Q: The target is a bacterial DUF5615 domain-containing protein, and the starting design is a helical minibinder of 94 residues.

Target sequence: MKFLLDANVRHSVGTFLESEGYDVRFLAGTAEHGLSDSDALALATRESRILITNDKDFGQLIFRQKLPHKGVILFRLSEESRASYLGRLKSIVEMYNDRLVDHFVVVTDEHVRFR

Starting binder: NNKMSKILKKIYNILKEFGDSLSAEELIEIGKIALENLIVQEQAKDKEIREEVSDLKSVIKELEEALENEKADSDIKFLKMEMIEIIKDVVKAQ

Predicted complex (target, then binder):
Amino acid sequence: MKFLLDANVRHSVGTFLESEGYDVRFLAGTAEHGLSDSDALALATRESRILITNDKDFGQLIFRQKLPHKGVILFRLSEESRASYLGRLKSIVEMYNDRLVDHFVVVTDEHVRFR
Amino acid sequence: NNKMSKILKKIYNILKEFGDSLSAEELIEIGKIALENLIVQEQAKDKEIREEVSDLKSVIKELEEALENEKADSDIKFLKMEMIEIIKDVVKAQ
């Protein structure tokens, strides 16, 4: 699996995925840092990457505008600590693996919803 | 159960025509009706139905909590969009 880490997501989320052997592209600190949400989604789609974000505005792009994607993981955690994000991320990657591809996946503290 | 299937068809038409204009409270009520119907249909023990039941329960709970805790309008807007998509997919699959 390949990932694109949205600029607003903690860097350690991406470095954890790299430590597990995944190909990760980071938006933060690059020329692409200022991409609009639709351009970031297009980039992830073009490169066959699952977009990782905490920006619920991607719901509008996918549910209403029907933009194509190769997977989106939206974090909606009550605690925004490094430990909470890494703990949930590790769990969902181990449990769902390539099922995360081509889906809009909403991750809460206690549930994972797929669309 | 023909009565429950008829109810689901009415729900689909309401969401298709008026979904985005419904209040969060109205959507929660509709979601609970759809959930009750799905639980009855769980007699077929279909894995996909069980997952849809679980997702619908989860998004209803989250939207109820968002209203109770007076979360931002953008949170409520997102949850409404997600719930509408879940209900439409469930109803269309029936």

What is the site like?

A: It is rich in positive charge. The target presents K56, R64 and R99 on helices, R113 and R115 on a strand, and R76 and H111 on loops, alongside hydrophobic F63, L74, F104 and V106. The binder faces it mainly with helices 3 and 4. All structures and binding outcomes here come from computed models of the interface, not from measurements.

Q: What does the binder variant L27->M/S74->D/K77->E do?

A: Beforehand, S74 hydrogen-bonds to target K56, K77 grazes target Q60, and L27 has no lasting contact. The variant is predicted to stabilize the complex and becomes the best design so far. D74 forms a salt bridge with K56, while M27 and E77 stay clear of the target. Elsewhere, binder E85 loses its salt bridge to target R64. Added negative charge plausibly suits this basic site, but no single mutation can take the credit.

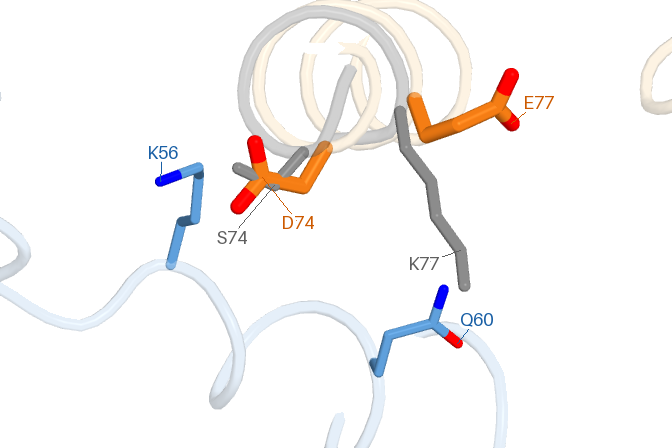
S74->D/K77->E near target K56 and Q60, with old side chains gray, new ones orange and target residues blue. Each close-up shows one of several predicted models, with close polar atoms joined by dashes; the text goes by what most predictions agree on, which may be fewer bonds.

Q: What about E62->D in binder helix 3?

A: E62 forms salt bridges with target R76 and R113. Shortening it is predicted to destabilize the complex, so E62 stays. D62 keeps R113 but loses R76, suggesting that glutamate's extra carbon is needed to reach both.

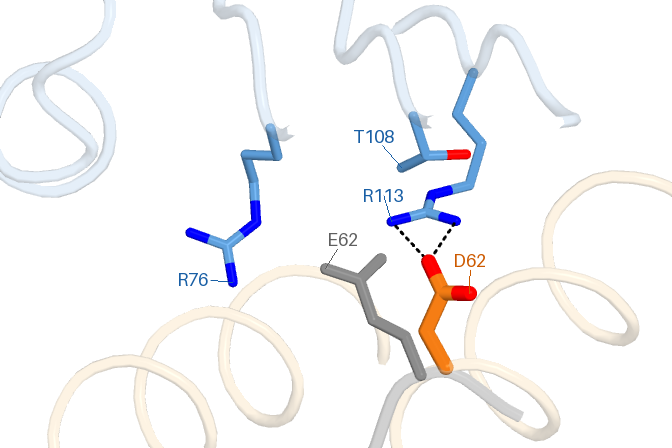
E62->D with target R76, T108 and R113.

Q: And E62->G/F78->Y/E82->R?

A: Binder E62 pairs with those arginines, E82 pairs with R113, and F78 rests against target K56, G59, L74, R76, F104 and V106. The prediction is a strongly destabilized complex, with no reliable placement of the binder, and the variant is dropped. Lost acids, an arginine facing arginines and a hydroxyl in a hydrophobic patch could each contribute.

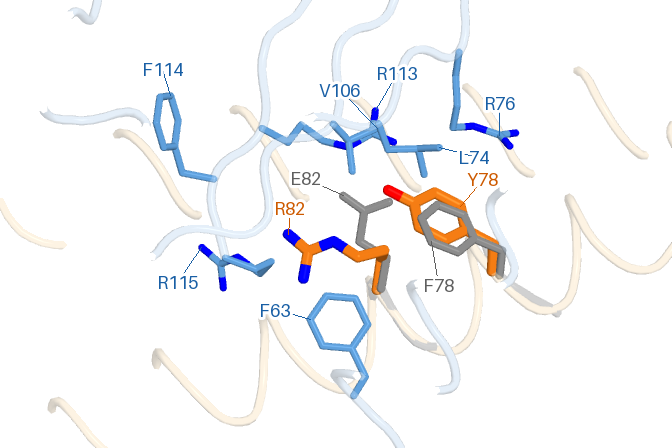
F78->Y/E82->R overlaid on the earlier pose, with target F63, L74, R76, V106, R113, F114 and R115.

Q: How does E52->R fare in helix 3?

A: In the best design so far, E52 only brushes target R115. This mutation is predicted to destabilize the complex and is not kept. R52 puts a positive charge close to R115, so repulsion is the likely cause.

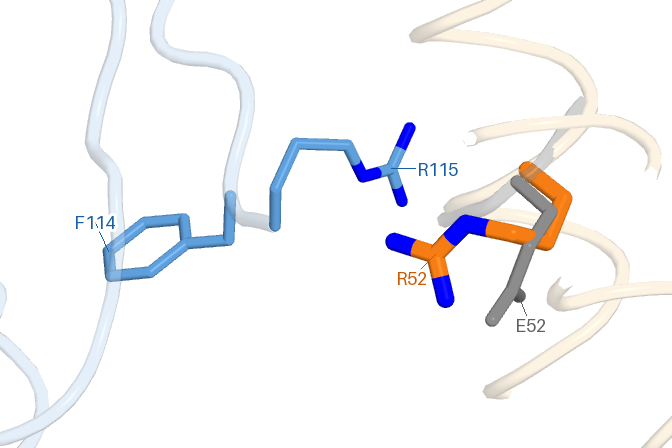
E52->R with target F114 and R115.

Q: What happens with I86->V in helix 4?

A: I86 lies against target R115. Valine is predicted to destabilize the complex, so isoleucine remains. V86 still touches R115, binder F78 loses target V106, and binder D55 regains a hydrogen bond to the backbone of target F114. These shifts do not clearly explain the result.

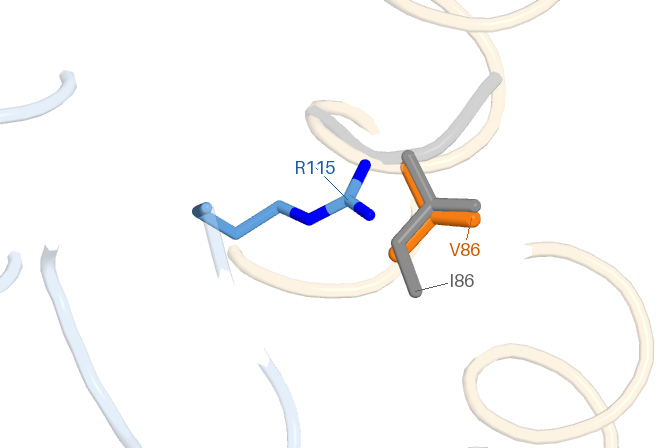
I86->V beside target R115.

Q: What about I11->M/I39->E/K45->E/S58->H?

A: Of these binder residues, only S58 steadily touches the target, hydrogen-bonding to H111 and R113. Together the mutations are predicted to stabilize the complex, and all are carried forward. H58 leans on H111, and the others remain off the interface. The ring contact or the more negative overall charge may help, but their effects cannot be separated.

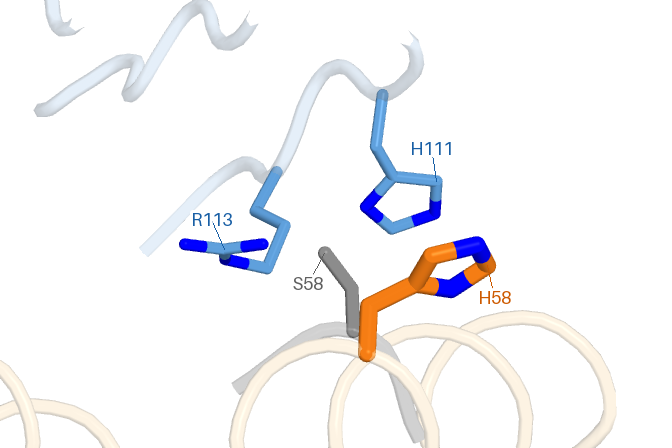
S58->H with target H111 and R113.

Q: And M4->S in helix 1?

A: M4 makes no lasting contact with the target. Predicted stability is essentially unchanged, and M4 is retained. Serine makes no contact either, which fits a position remote from the site.

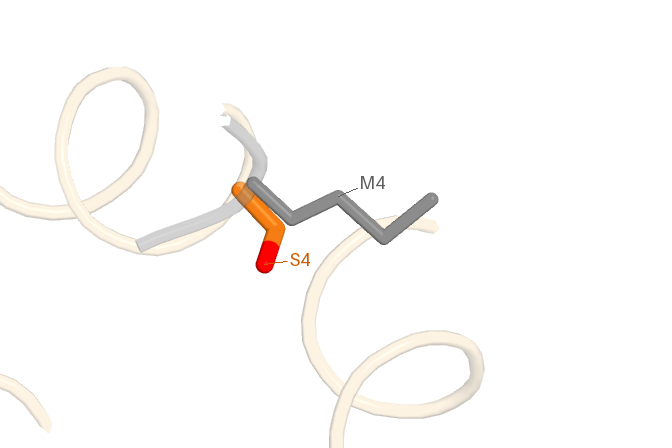
M4->S, with no target residue near enough to draw.

Q: What does D74->N/F78->V/E85->K do?

A: Binder D74 pairs with target K56, F78 covers the patch around L74, F104 and V106, and E85 touches F63. The variant is predicted to destabilize the complex severely and is discarded. Its binding arrangement is too uncertain to read contacts from. It removes both negative charge and aromatic bulk, and either could matter.

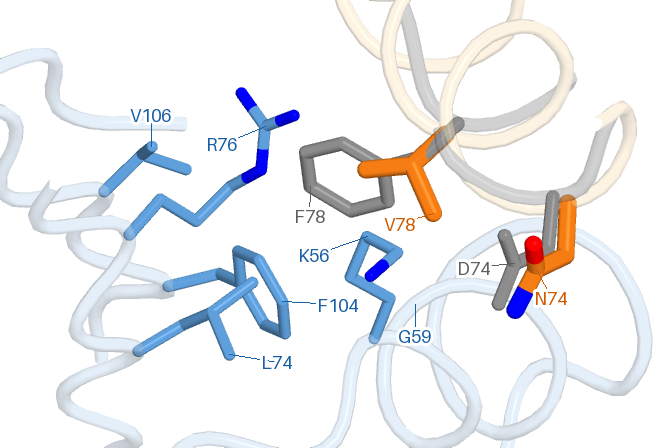
D74->N/F78->V overlaid on the earlier pose, with target K56, G59, L74, R76, F104 and V106.

Q: What about F78->V alone?

A: F78 contacts target K56, L74, R76, F104 and V106. By itself, the mutation is predicted to destabilize the complex, though less than the combination, and F78 stays. V78 reaches only K56, so it is probably too small to cover the hydrophobic patch. The comparison suggests that D74->N, E85->K or both add to the combined loss.

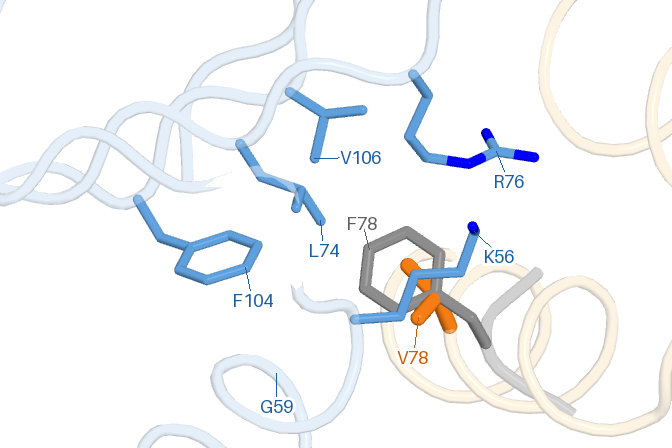
F78->V with target K56, G59, L74, R76, F104 and V106.

Q: How does I86->S fare?

A: I86 still rests on target R115. Serine leaves predicted stability about the same and is not adopted. S86 hydrogen-bonds to R115, whose salt bridges shift from binder E52 and D55 to E82. The new polar contacts may offset the lost packing, a compensation valine cannot offer. F78 loses V106 here too, so that loss alone is unlikely to explain the valine result.

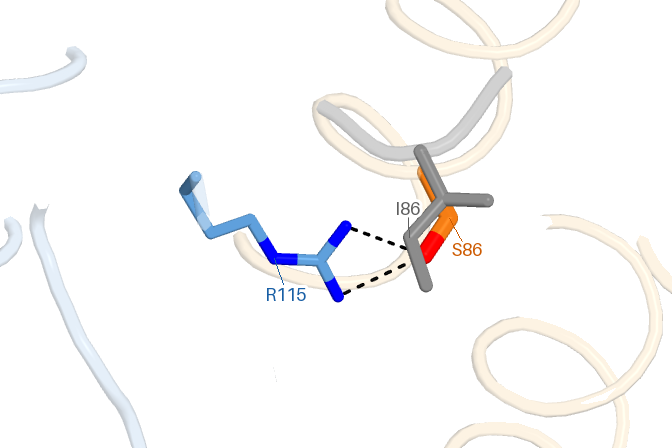
I86->S beside target R115.

Q: And E85->R in helix 4?

A: E85 touches target F63, without a salt bridge. Reversing its charge makes little predicted difference to the complex, and E85 is retained. R85 lies against both F63 and R115. The F63 contact probably uses the side chain's carbon stem, which both residues supply.

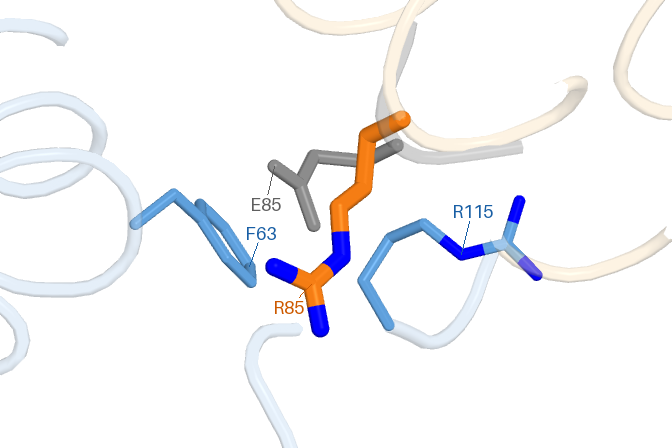
E85->R with target F63 and R115.

Q: What happens with E52->F?

A: In the best design so far, E52 forms a salt bridge with target R115. Phenylalanine is predicted to stabilize the complex and is carried forward. F52 only skims R115, and binder D74 loses its salt bridge to target K56, so the contacts do not explain the gain. Taken with E52->R, this suggests that position 52 can do without an acid but is poorly suited to a positive charge.

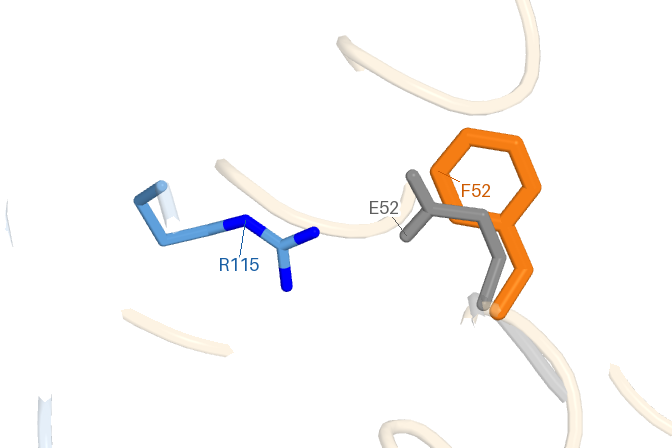
E52->F beside target R115.

Q: What about D74->W?

A: D74 now makes only glancing contact with target K56. A large destabilization of the complex is predicted, with no dependable docking arrangement, so D74 stays. Tryptophan may be too bulky at the start of helix 4, and it also removes an acid near K56.

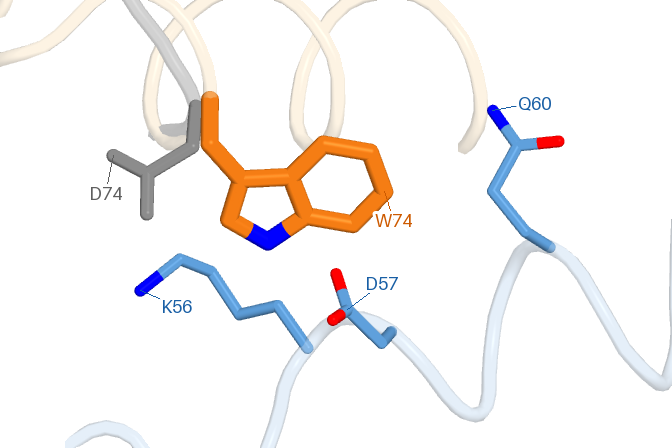
D74->W overlaid on the earlier pose, with target K56, D57 and Q60.

Q: And L79->W, also in helix 4?

A: L79 lightly touches target R76 and R113. The mutation is predicted to destabilize the complex greatly and is rejected. The binder's position becomes uncertain. The large ring might crowd the arginines that binder E62, D75 and E82 pair with, or disturb the binder's own packing.

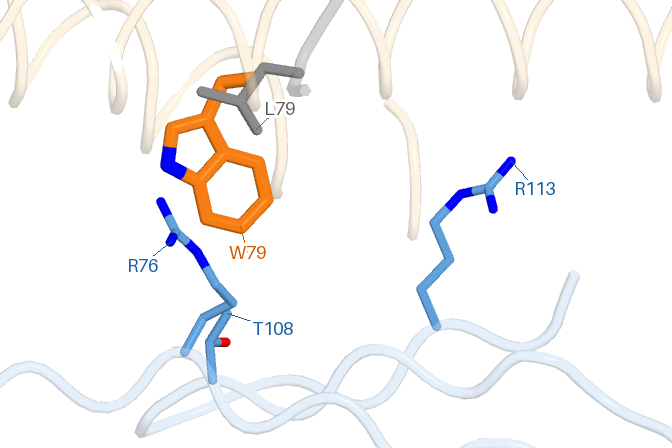
L79->W with target R76, T108 and R113.

Q: What does V59->D/E62->N/E82->R/I86->E do?

A: Binder V59 and E82 contact target R113, E62 bridges R76 and R113, and I86 lies on R115. In the prediction, the complex is sharply destabilized and no trustworthy arrangement emerges, so none of these is kept. The new acids apparently cannot make up for the contacts removed, suggesting that placement of charge matters. No individual mutation can be blamed.

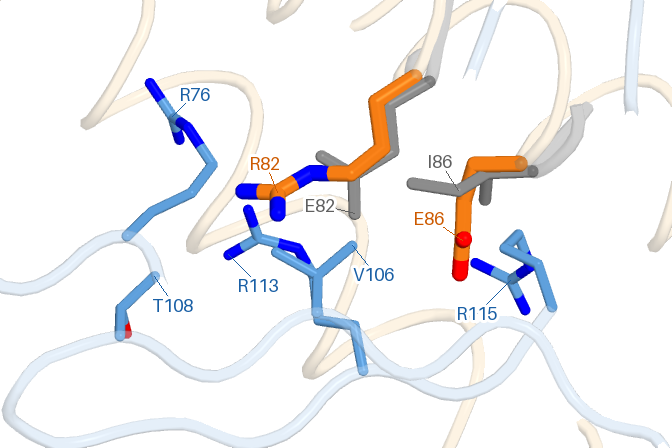
E82->R/I86->E overlaid on the earlier pose, with target R76, V106, T108, R113 and R115.

Q: How does K47->P fare?

A: K47, at the start of helix 3, has no lasting target contact. Proline is predicted to stabilize the complex, giving a new best design so far. P47 does not touch the target either, but binder D74 recovers its salt bridge with target K56. Proline often suits a helix's first turn, and a positive charge is removed, so the benefit may be indirect.

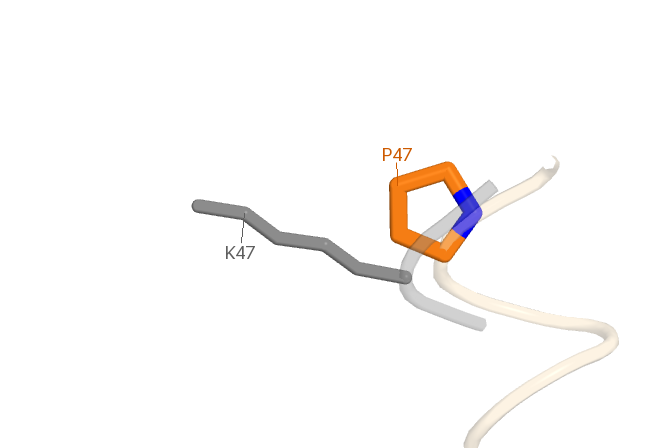
K47->P, with no target residue near enough to draw.

Q: What about D89->L in helix 4?

A: D89 forms a salt bridge with target R115. Replacing it is predicted to destabilize the complex markedly, so D89 remains. L89 lies against R115, and binder E82 gains a salt bridge to that arginine while losing its packing against R113. Nonpolar contact appears to be a poor substitute for this charge pair.

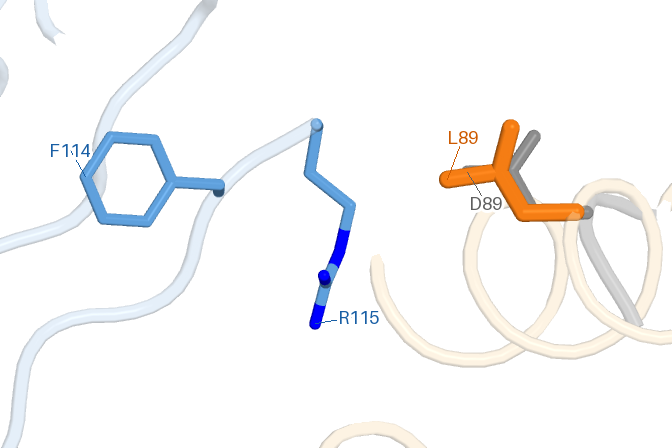
D89->L with target F114 and R115.

Q: And E85->Q?

A: E85 rests against target F63. The complex is predicted to be about as stable as before, and E85 stays. Q85 keeps the F63 contact, which agrees with the arginine variant in suggesting that charge matters little here.

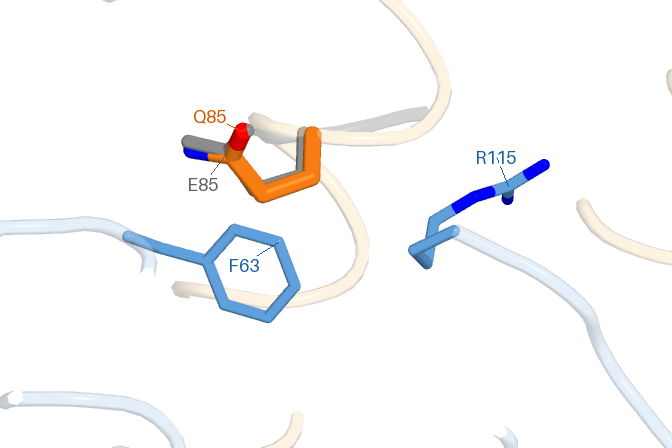
E85->Q with target F63 and R115.

Q: Which design is best overall?

A: It is the one carrying I11->M/L27->M/I39->E/K45->E/K47->P/E52->F/S58->H/S74->D/K77->E. Its complex is predicted to be far more stable than the starting one, and its interface is modelled with confidence.

Final binder: NNKMSKILKKMYNILKEFGDSLSAEEMIEIGKIALENLEVQEQAEDPEIREFVSDLKHVIKELEEALENEKADDDIEFLKMEMIEIIKDVVKAQ

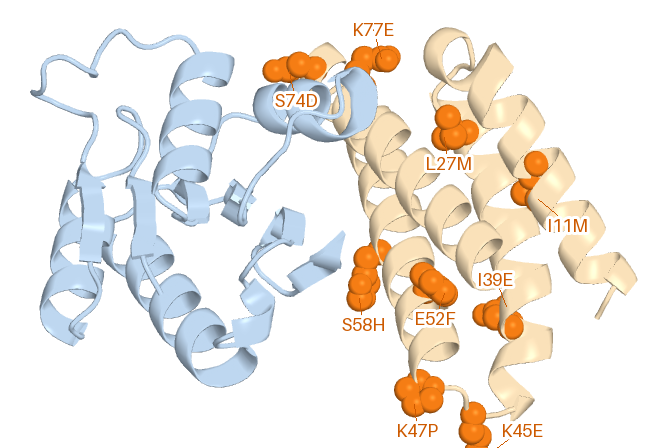
The whole final complex, with the target pale blue, the binder pale orange and side chains that differ from the start as orange spheres.

Q: What does this target want from a binder?

A: The predictions favor well-placed acids around a hydrophobic center. Binder F78 supplies a large ring for target L74, F104 and V106, with M81 against F63 nearby. A full-length glutamate at 62 spans target R76 and R113, and an acid at 89 pairs with R115. Binder D74 and D75 meet K56, E82 meets R113, D55 meets R115, and H58 meets H111. Farther out, D20 and E51 pair with target R64 and R99. The separate worth of these supporting contacts is not established.

Position 85 tolerates long side chains of differing charge, and 86 accepts isoleucine or serine better than valine. Phenylalanine at 52 and proline at 47 are favored, for reasons the contacts leave unclear. The predictions argue against shrinking F78, shortening E62, replacing D89 with leucine, placing arginine at 52, or putting tryptophan at 74 or 79.